# A nanobody against an ArsR-family regulator, swap by swap

The target is a transcriptional regulator, an ArsR family protein from the Bacteroidota/Chlorobiota group; the sequence shown may be one domain of it.

Target sequence: MNLRIATEIGKCLSNKIRFQILEWLKEPEKHFPPHETLKHFNDGVCVTYIQEKTGLSQSTISTYLTNMEKCGLLISTRHGKWSYLKRNEATIKAFTEYLT

Starting nanobody: QVQLVESGGGLVQAGGSLRLACIASGRTSSIKQMAWFRQAPGKEREFVAAIRWSSGSTYYGESVKGRFTISRDNAKNTVYLQMNRLKPEDTAVYFCAAIVSRRASEDEYVAKFFWGQGTQVTVSS

Backbone model:
Amino acid sequence: MNLRIATEIGKCLSNKIRFQILEWLKEPEKHFPPHETLKHFNDGVCVTYIQEKTGLSQSTISTYLTNMEKCGLLISTRHGKWSYLKRNEATIKAFTEYLT
Amino acid sequence: QVQLVESGGGLVQAGGSLRLACIASGRTSSIKQMAWFRQAPGKEREFVAAIRWSSGSTYYGESVKGRFTISRDNAKNTVYLQMNRLKPEDTAVYFCAAIVSRRASEDEYVAKFFWGQGTQVTVSS
């Protein structure tokens, strides 16, 4: 972690909804049903369940999730024709340690 | 394209029971899952229970597991939530949801949620 990478993470987190997504993904079982294909949250939450919960347009939330993945905050996994997102705990830990 | 009507909410003493029902109408043949969510005052909506329409497989939130039972009647397009040993912290508006899967492209599926208006459950101590 360096100043440039930490700055990009800070830019990504400067939005309440992007921050809220990280909070939901801390305890996905409280916020989302299990997806019909996966019966657990080990690989995270179906992308479209996250989009539905935000209530934002598909283009807006797609951009948000792409930015969060690009800056390293989210990890994407694909099963069949479904995509899932979870927190990247290593990046989050490195960011918080950088700030402290 | 899917309309949902909940019923069965009300006031009950702690330790009591209620049974909620949710009737789906409209384009119901596309429903893949039905679910219950709840929202207490000042809190975010949280997941309660789900049932997969084809298999009947059920899933429960940790706070309700062992106390609540979700079931279905496919002929009536109805899902039920049996709530036993109710606690004051179960007080919330309970929402029914229908989850429909659609193909977005050759390689991608998306989910759509349809929501009912909710039914109030109040558990007094």

The structures and binding outcomes described here were all computed, and none was measured in a laboratory. Residues are numbered sequentially along each chain shown.

## 1. S55D

The first candidate made one swap in the starting design, S55D in CDR2. Following it, the binder was predicted to bind the target more tightly, so this candidate became the incumbent. The binder's Ser55 had made no steady contact with the target. Asp55 formed a salt bridge with the target's Lys39, and opposite charges pairing there probably explain the gain. Nearby, the binder's Gln33 now packed on Glu36, while its Arg52 sat close to Lys39, a pairing of like charges.

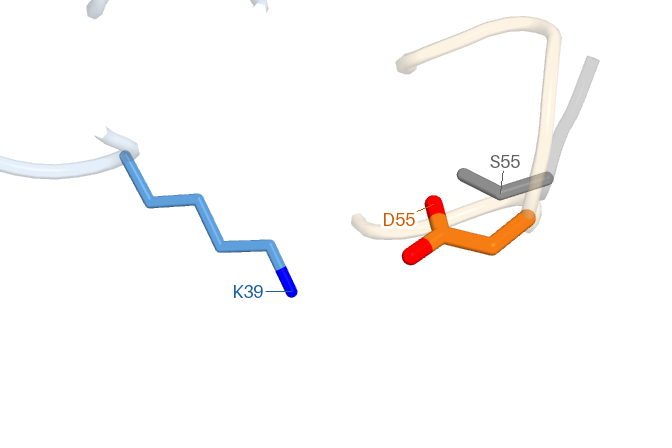
Close-up of S55D, with the old side chain in gray, the new one in orange and the target's Lys39 in blue. The close-ups each come from a single predicted structure, whose polar contacts are dashed; the text counts only contacts that most of the models share.

## 2. D55Y/D107G/Y109L

This candidate combined D55Y in CDR2 with D107G and Y109L in CDR3. Against the incumbent, it was predicted to be a far poorer binder, and the incumbent stayed. Asp55 had held Lys39 by a salt bridge, the backbone of Asp107 had hydrogen-bonded to Arg78, and Tyr109 had packed on Lys81 and Trp82 while pairing backbone to backbone with Lys81. The model settled on no reliable placement for the new binder, so there are no new contacts to compare. Tyr55 cannot supply the negative charge that Asp55 offered Lys39, but the three swaps cannot be separated.

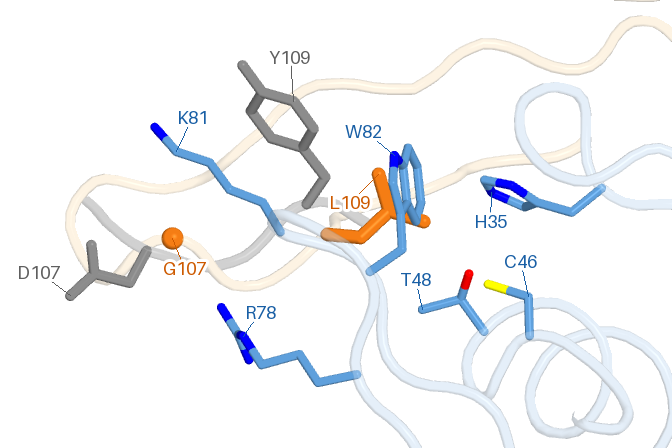
Close-up of Y109L and D107G, laid onto the earlier design's pose, with the target's His35, Cys46, Thr48, Arg78, Lys81 and Trp82.

## 3. K32R/Y109S/F113Y

Here K32R in CDR1 came with Y109S and F113Y in CDR3. Taken together, these swaps were predicted to make the candidate bind less tightly than the incumbent, which was kept. Arg32 packed on the target's Glu36 much as Lys32 had. Tyr113 kept Phe113's packing on Tyr49 and Glu52 and added a backbone hydrogen bond to Glu52. Ser109 kept the backbone pairing with Lys81 and the packing on Trp82, but no longer packed on Lys81. Serine's small side chain offers less surface there, which may have contributed. The binder's Gln33 also stopped packing on Glu36.

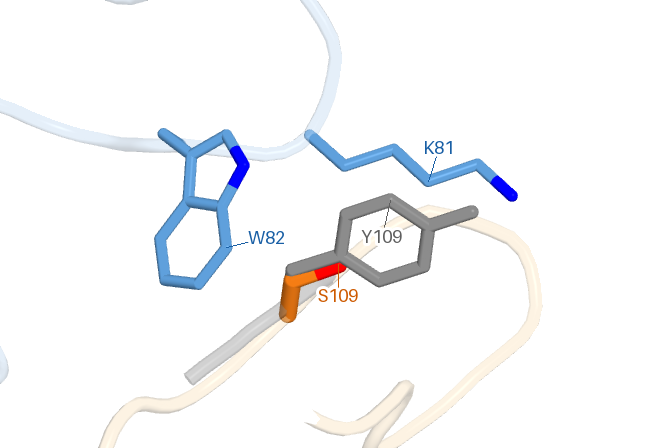
Close-up of Y109S, with the target's Lys81 and Trp82.

## 4. R52N/Y109F/V110I

The next changes to the binder were R52N in CDR2 and Y109F and V110I in CDR3. The predicted outcome for binding was an improvement, and this candidate became the incumbent. Arg52 had hydrogen-bonded to the backbone of the target's Glu36 and packed on Glu36 and Lys39, with its positive charge close to that of Lys39. Asn52 kept only the packing on Glu36. Removing that like-charge pairing may have helped, though the swaps came as a set. Phe109 reproduced Tyr109's contacts with Lys81 and Trp82, and Ile110 still packed on Thr48. The gain came despite two losses: Phe37's packing on Pro33 and Ser101's hydrogen bond to Glu36.

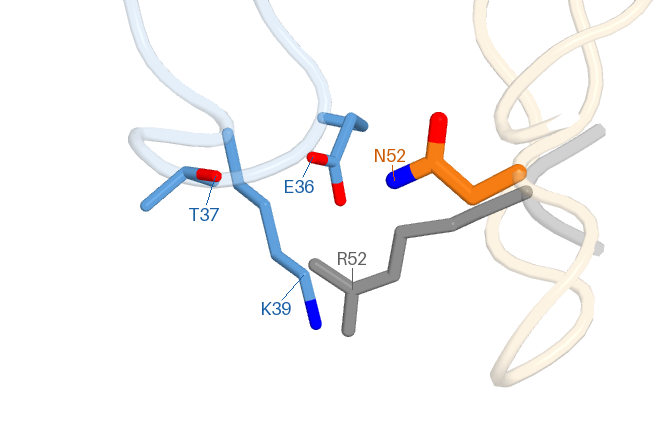
Close-up of R52N, with the target's Glu36, Thr37 and Lys39.

## 5. F109Y/A111L/F113N

All three swaps in this candidate fell in CDR3: F109Y, A111L and F113N. Following them, the binder was predicted to bind the target far less tightly, so the incumbent stood. In the incumbent, Phe109 covered Lys81 and Trp82, Ala111 packed on Tyr49 with a backbone hydrogen bond to Thr48, and Phe113 packed on Tyr49 and Glu52. No dependable pose emerged for the new trio. Asn113 gives up an aromatic ring that had faced Tyr49, a plausible cost, but the blame cannot be divided.

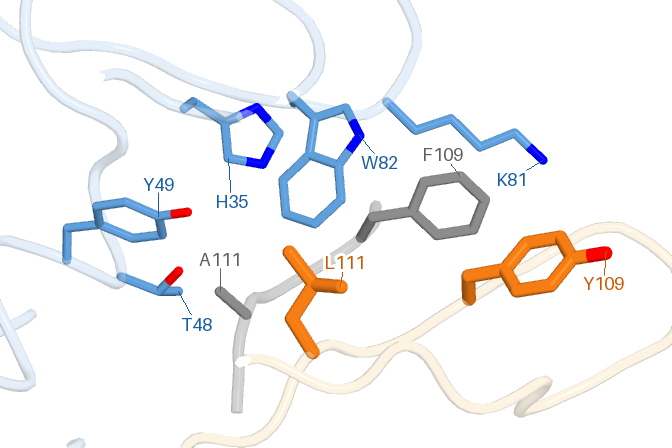
Close-up of A111L and F109Y, laid onto the earlier design's pose, with the target's His35, Thr48, Tyr49, Lys81 and Trp82.

## 6. N52R/D55F/I110E

This candidate carried N52R and D55F in CDR2 and I110E in CDR3. Against the incumbent, it was predicted to be a poorer binder, and it was set aside. Arg52 only grazed Glu36 and Lys39, where Asn52 had packed on Glu36. Phe55 found no steady partner, so Asp55's salt bridge with Lys39 was gone; losing that charge pairing is a likely part of the decline. Glu110 still packed on Thr48. Elsewhere, Ser101 gained a hydrogen bond to Glu36, while Glu108 lost one to Ser83.

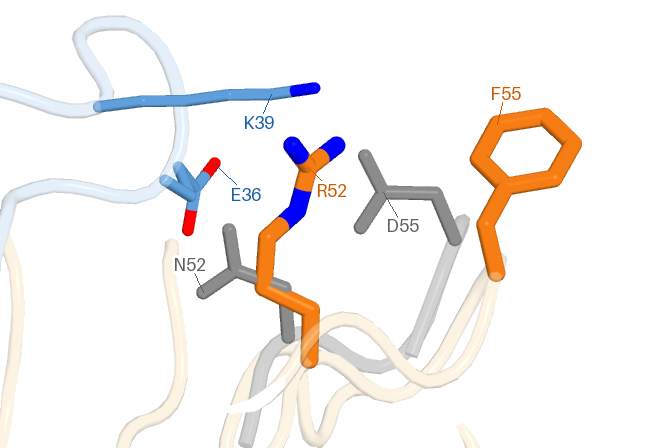
Close-up of N52R and D55F, with the target's Glu36 and Lys39.

## 7. Y59W

A single CDR2 swap, Y59W, came next. Taken alone, it was predicted to make the binder bind far less tightly than the incumbent, which remained in place. Tyr59 had packed on the target's Pro34. Trp59 packed on Phe32 and Pro33 instead, and the whole binder took up a different pose. Tryptophan's larger side chain may not fit the original arrangement, although the contacts alone do not prove it.

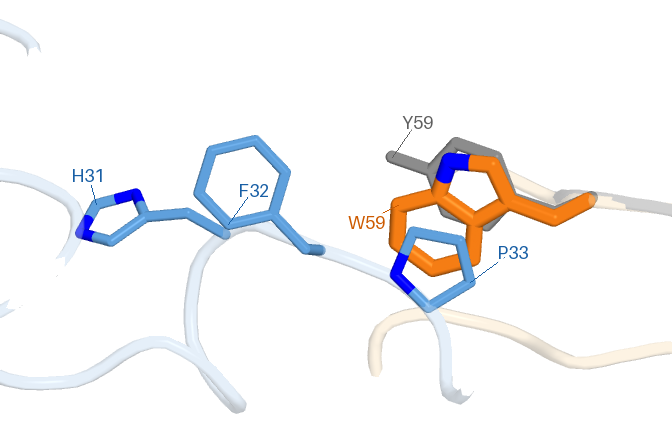
Close-up of Y59W, with the old binder laid onto the new pose and the target's His31, Phe32 and Pro33.

## 8. N52W/E106A/F109Y

The binder was changed at N52W in CDR2 and at E106A and F109Y in CDR3. The predicted outcome for binding was a steep decline, so the incumbent was retained. This pose was different too. Trp52 packed on Lys30, His31, Phe32 and Pro33 and hydrogen-bonded to the backbone of Glu29 and Lys30, having replaced an Asn52 that packed on Glu36. Ala106 merely brushed Glu89, losing the backbone hydrogen bond to Lys81. Tyr109 moved to Glu27, Pro28 and Glu29, with a hydrogen bond to Glu29. Trp52's many new contacts evidently did not make up for the lost arrangement.

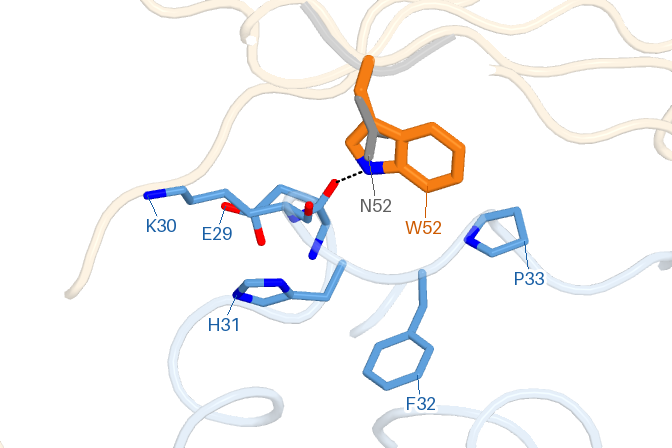
Close-up of N52W, with the old binder laid onto the new pose and the target's Glu29, Lys30, His31, Phe32 and Pro33.

## 9. N52I

This candidate differed from the incumbent only by N52I in CDR2. Following that swap, the binder was predicted to bind about as tightly as before, and the incumbent was kept. Ile52 packed on Lys39 as well as on Glu36, where Asn52 had touched Glu36 alone. Phe37's packing on Pro33 and Ser101's hydrogen bond to Glu36 appeared, while Glu108's hydrogen bond to Ser83 vanished. An uncharged side chain of either kind seems acceptable here.

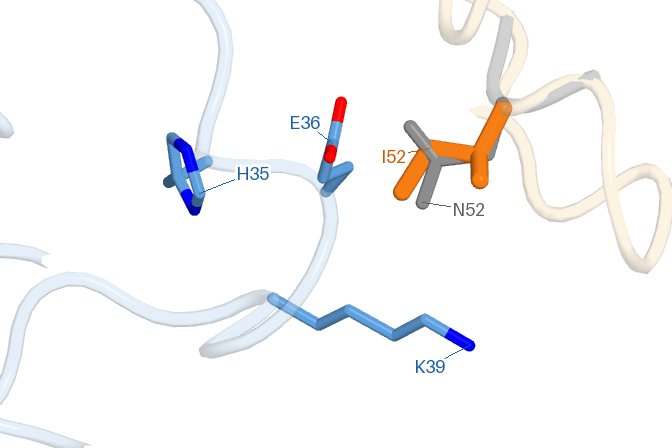
Close-up of N52I, with the target's His35, Glu36 and Lys39.

## 10. E108D

In CDR3, E108D shortened an acidic side chain. Against the incumbent, the candidate was predicted to be an essentially unchanged binder, and it was not carried forward. Glu108 had formed a salt bridge with the target's Arg78 and a hydrogen bond to Ser83. Asp108 kept the salt bridge but not the hydrogen bond. The retained negative charge may be why so little changed.

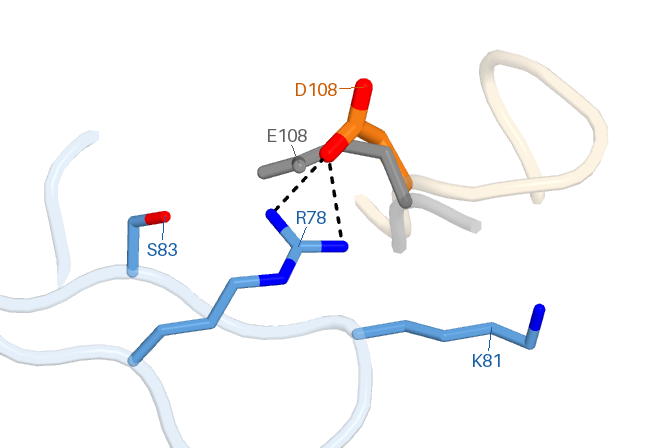
Close-up of E108D, with the target's Arg78, Lys81 and Ser83.

## 11. D55E

D55E lengthened the acidic side chain in CDR2. Taken alone, it was predicted to leave the binder holding the target about as tightly as the incumbent, which stayed. Glu55 preserved Asp55's salt bridge with Lys39 and added packing on the same residue. Either acid supplies the charge that Lys39 can pair with, which fits the level result.

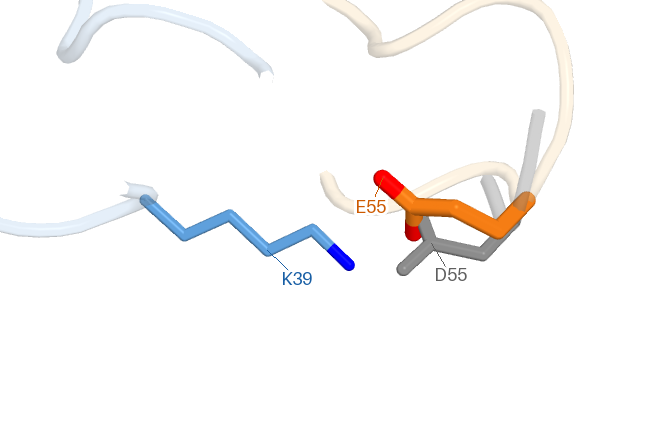
Close-up of D55E, with the target's Lys39.

## 12. Y59F/I99R/F109Y

This candidate joined Y59F in CDR2 to I99R and F109Y in CDR3. The predicted outcome for binding was a large decline, leaving the incumbent in place. Tyr59 had packed on Pro34, Ile99 on Tyr49, and Phe109 on Lys81 and Trp82. The new binder could not be placed with any certainty. Arg99 puts a charge where a greasy side chain had met an aromatic ring, which may have hurt, but no swap was tested separately here.

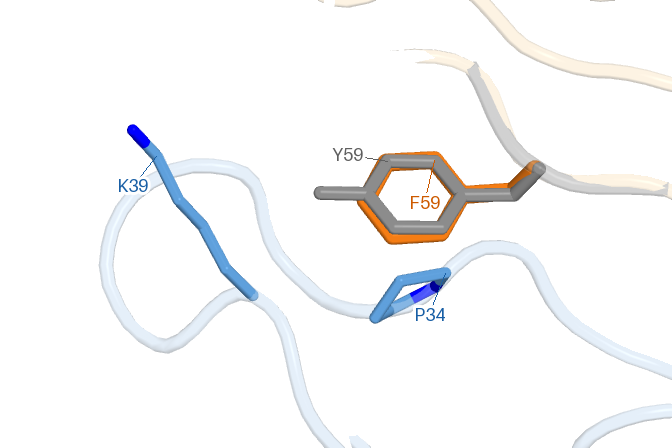
Close-up of Y59F, laid onto the earlier design's pose, with the target's Pro34 and Lys39.

## 13. N52K

Position 52 in CDR2 changed again, this time by N52K alone. Following the swap, the binder was predicted to bind the target less tightly, and the incumbent held. On contacts alone this is surprising. Lys52 kept the packing on Glu36 and added a hydrogen bond to that residue's backbone, while Phe37 packed on Pro33 and Phe47 paired backbone to backbone with Lys30. One possible cost is a second positive charge in the neighborhood of Lys39.

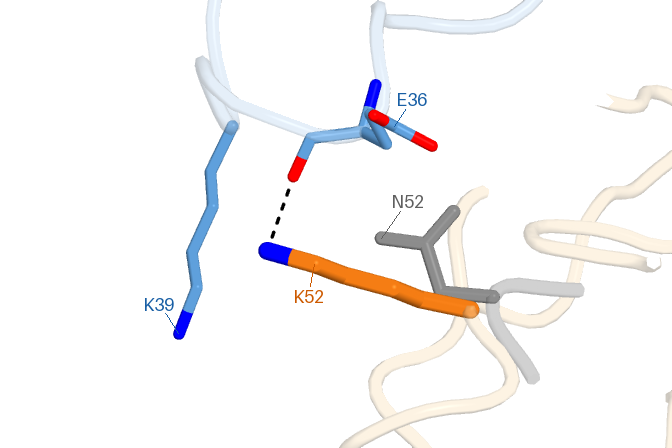
Close-up of N52K, with the target's Glu36 and Lys39.

## 14. D55N/I99T/I110V

D55N in CDR2 was combined with I99T and I110V in CDR3. Against the incumbent, this candidate was predicted to be a far poorer binder, and it was dropped. Asn55 only skimmed Lys39, and being neutral it could not replace Asp55's salt bridge, a probable part of the loss. Thr99 had little more than a passing touch on Tyr49, where Ile99 had packed. Val110 still packed on Thr48. Gln33's hydrogen bond to Tyr49 and Asn52's packing on Glu36 also disappeared, while Phe37 regained Pro33 and Ser101 regained its hydrogen bond to Glu36.

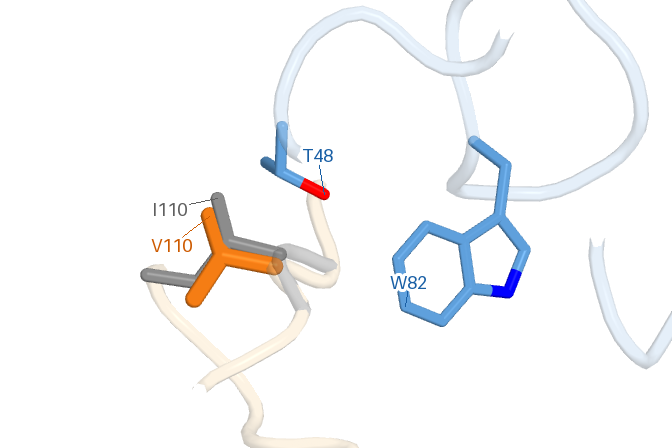
Close-up of I110V, with the target's Thr48 and Trp82.

## 15. S101D/D107N/A111M

Three CDR3 swaps made up this candidate: S101D, D107N and A111M. Together they were predicted to make it bind far less tightly than the incumbent, which was kept. Asp101 gained a salt bridge with Lys81 and still packed on Trp82. Met111 kept the backbone hydrogen bond to Thr48 and packed on His35, Tyr49 and Trp82. Asn107, however, lost the backbone hydrogen bond to Arg78, Glu106 lost its own to Lys81, and Glu108 lost its salt bridge with Arg78. The local gains may have come at the expense of the rest of the loop.

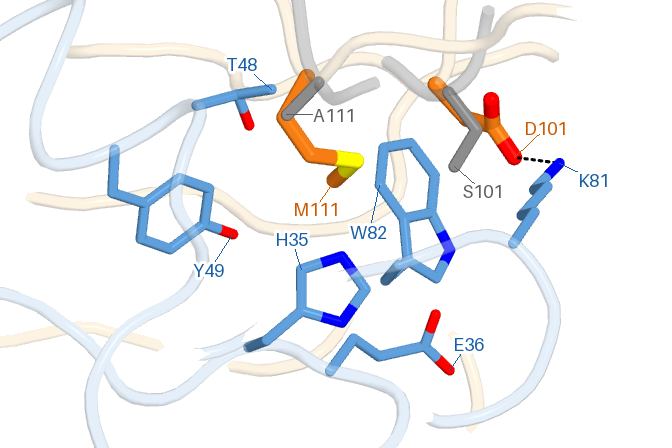
Close-up of A111M and S101D, with the target's His35, Glu36, Thr48, Tyr49, Lys81 and Trp82.

## 16. K32R/S57E/F109E

The binder was changed in three loops: K32R in CDR1, S57E in CDR2 and F109E in CDR3. The predicted outcome for binding was an improvement, and this candidate became the incumbent. Arg32 added a salt bridge to the packing on Glu36. Glu57, replacing a serine without steady contacts, packed on Lys39 and formed a salt bridge with it. Glu109 kept Phe109's packing on Lys81 and Trp82 and the backbone pairing with Lys81. Added charge pairing is a reasonable explanation, though the swaps were not separated. Glu108 lost its contacts with Arg78 and Ser83, evidently a tolerable price.

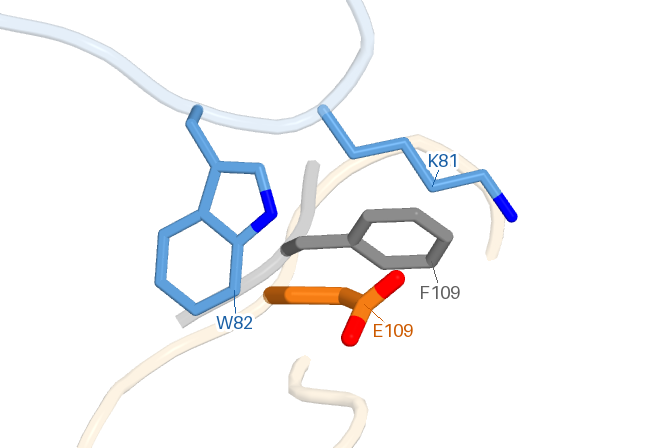
Close-up of F109E, with the target's Lys81 and Trp82.

## The final design

The last incumbent was the best design overall, predicted to bind far better than the starting nanobody. It carries K32R, R52N, S55D, S57E, Y109E and V110I.

Final nanobody: QVQLVESGGGLVQAGGSLRLACIASGRTSSIRQMAWFRQAPGKEREFVAAINWSDGETYYGESVKGRFTISRDNAKNTVYLQMNRLKPEDTAVYFCAAIVSRRASEDEEIAKFFWGQGTQVTVSS

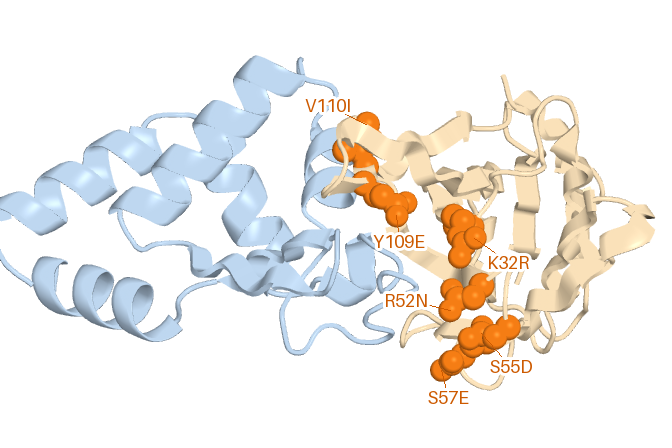
The whole final complex, with the target in pale blue, the binder in pale orange and the side chains that differ from the start as orange spheres.

## What this target wants from a binder

The predictions favor acids facing the target's Lys39. At binder position 55, Asp and Glu performed alike, while Tyr, Phe and Asn each appeared in losing sets. Glu57 reaches the same lysine, but its value was never isolated. At position 52, the predictions favor an uncharged side chain such as Asn or Ile; Lys was worse by itself, and Arg is doubtful. Arg32 can pair with the target's Glu36, though it appeared in both a losing and a winning set.

In CDR3, Ile99 and Phe113 cover Tyr49, Ile110 covers Thr48, and small Ala111 sits between Thr48, Tyr49 and Trp82. Every set that altered position 99, 111 or 113 lost, so keeping these residues is the cautious choice. At 110, Ile is favored only tentatively over Val. Position 109 lies against Lys81 and Trp82 and accepted Tyr, Phe and Glu in successive incumbents, so its neighbors matter too. Asp107 and Glu106 contribute backbone hydrogen bonds, and sets that changed them fared badly. An acid at 108 can pair with Arg78, but the final design does without that contact.

The clearest warning concerns Tyr59: Trp there, on its own, shifted the pose and sharply weakened predicted binding. More contacts did not reliably mean a better prediction; matched charge and a preserved pose were the safer guides.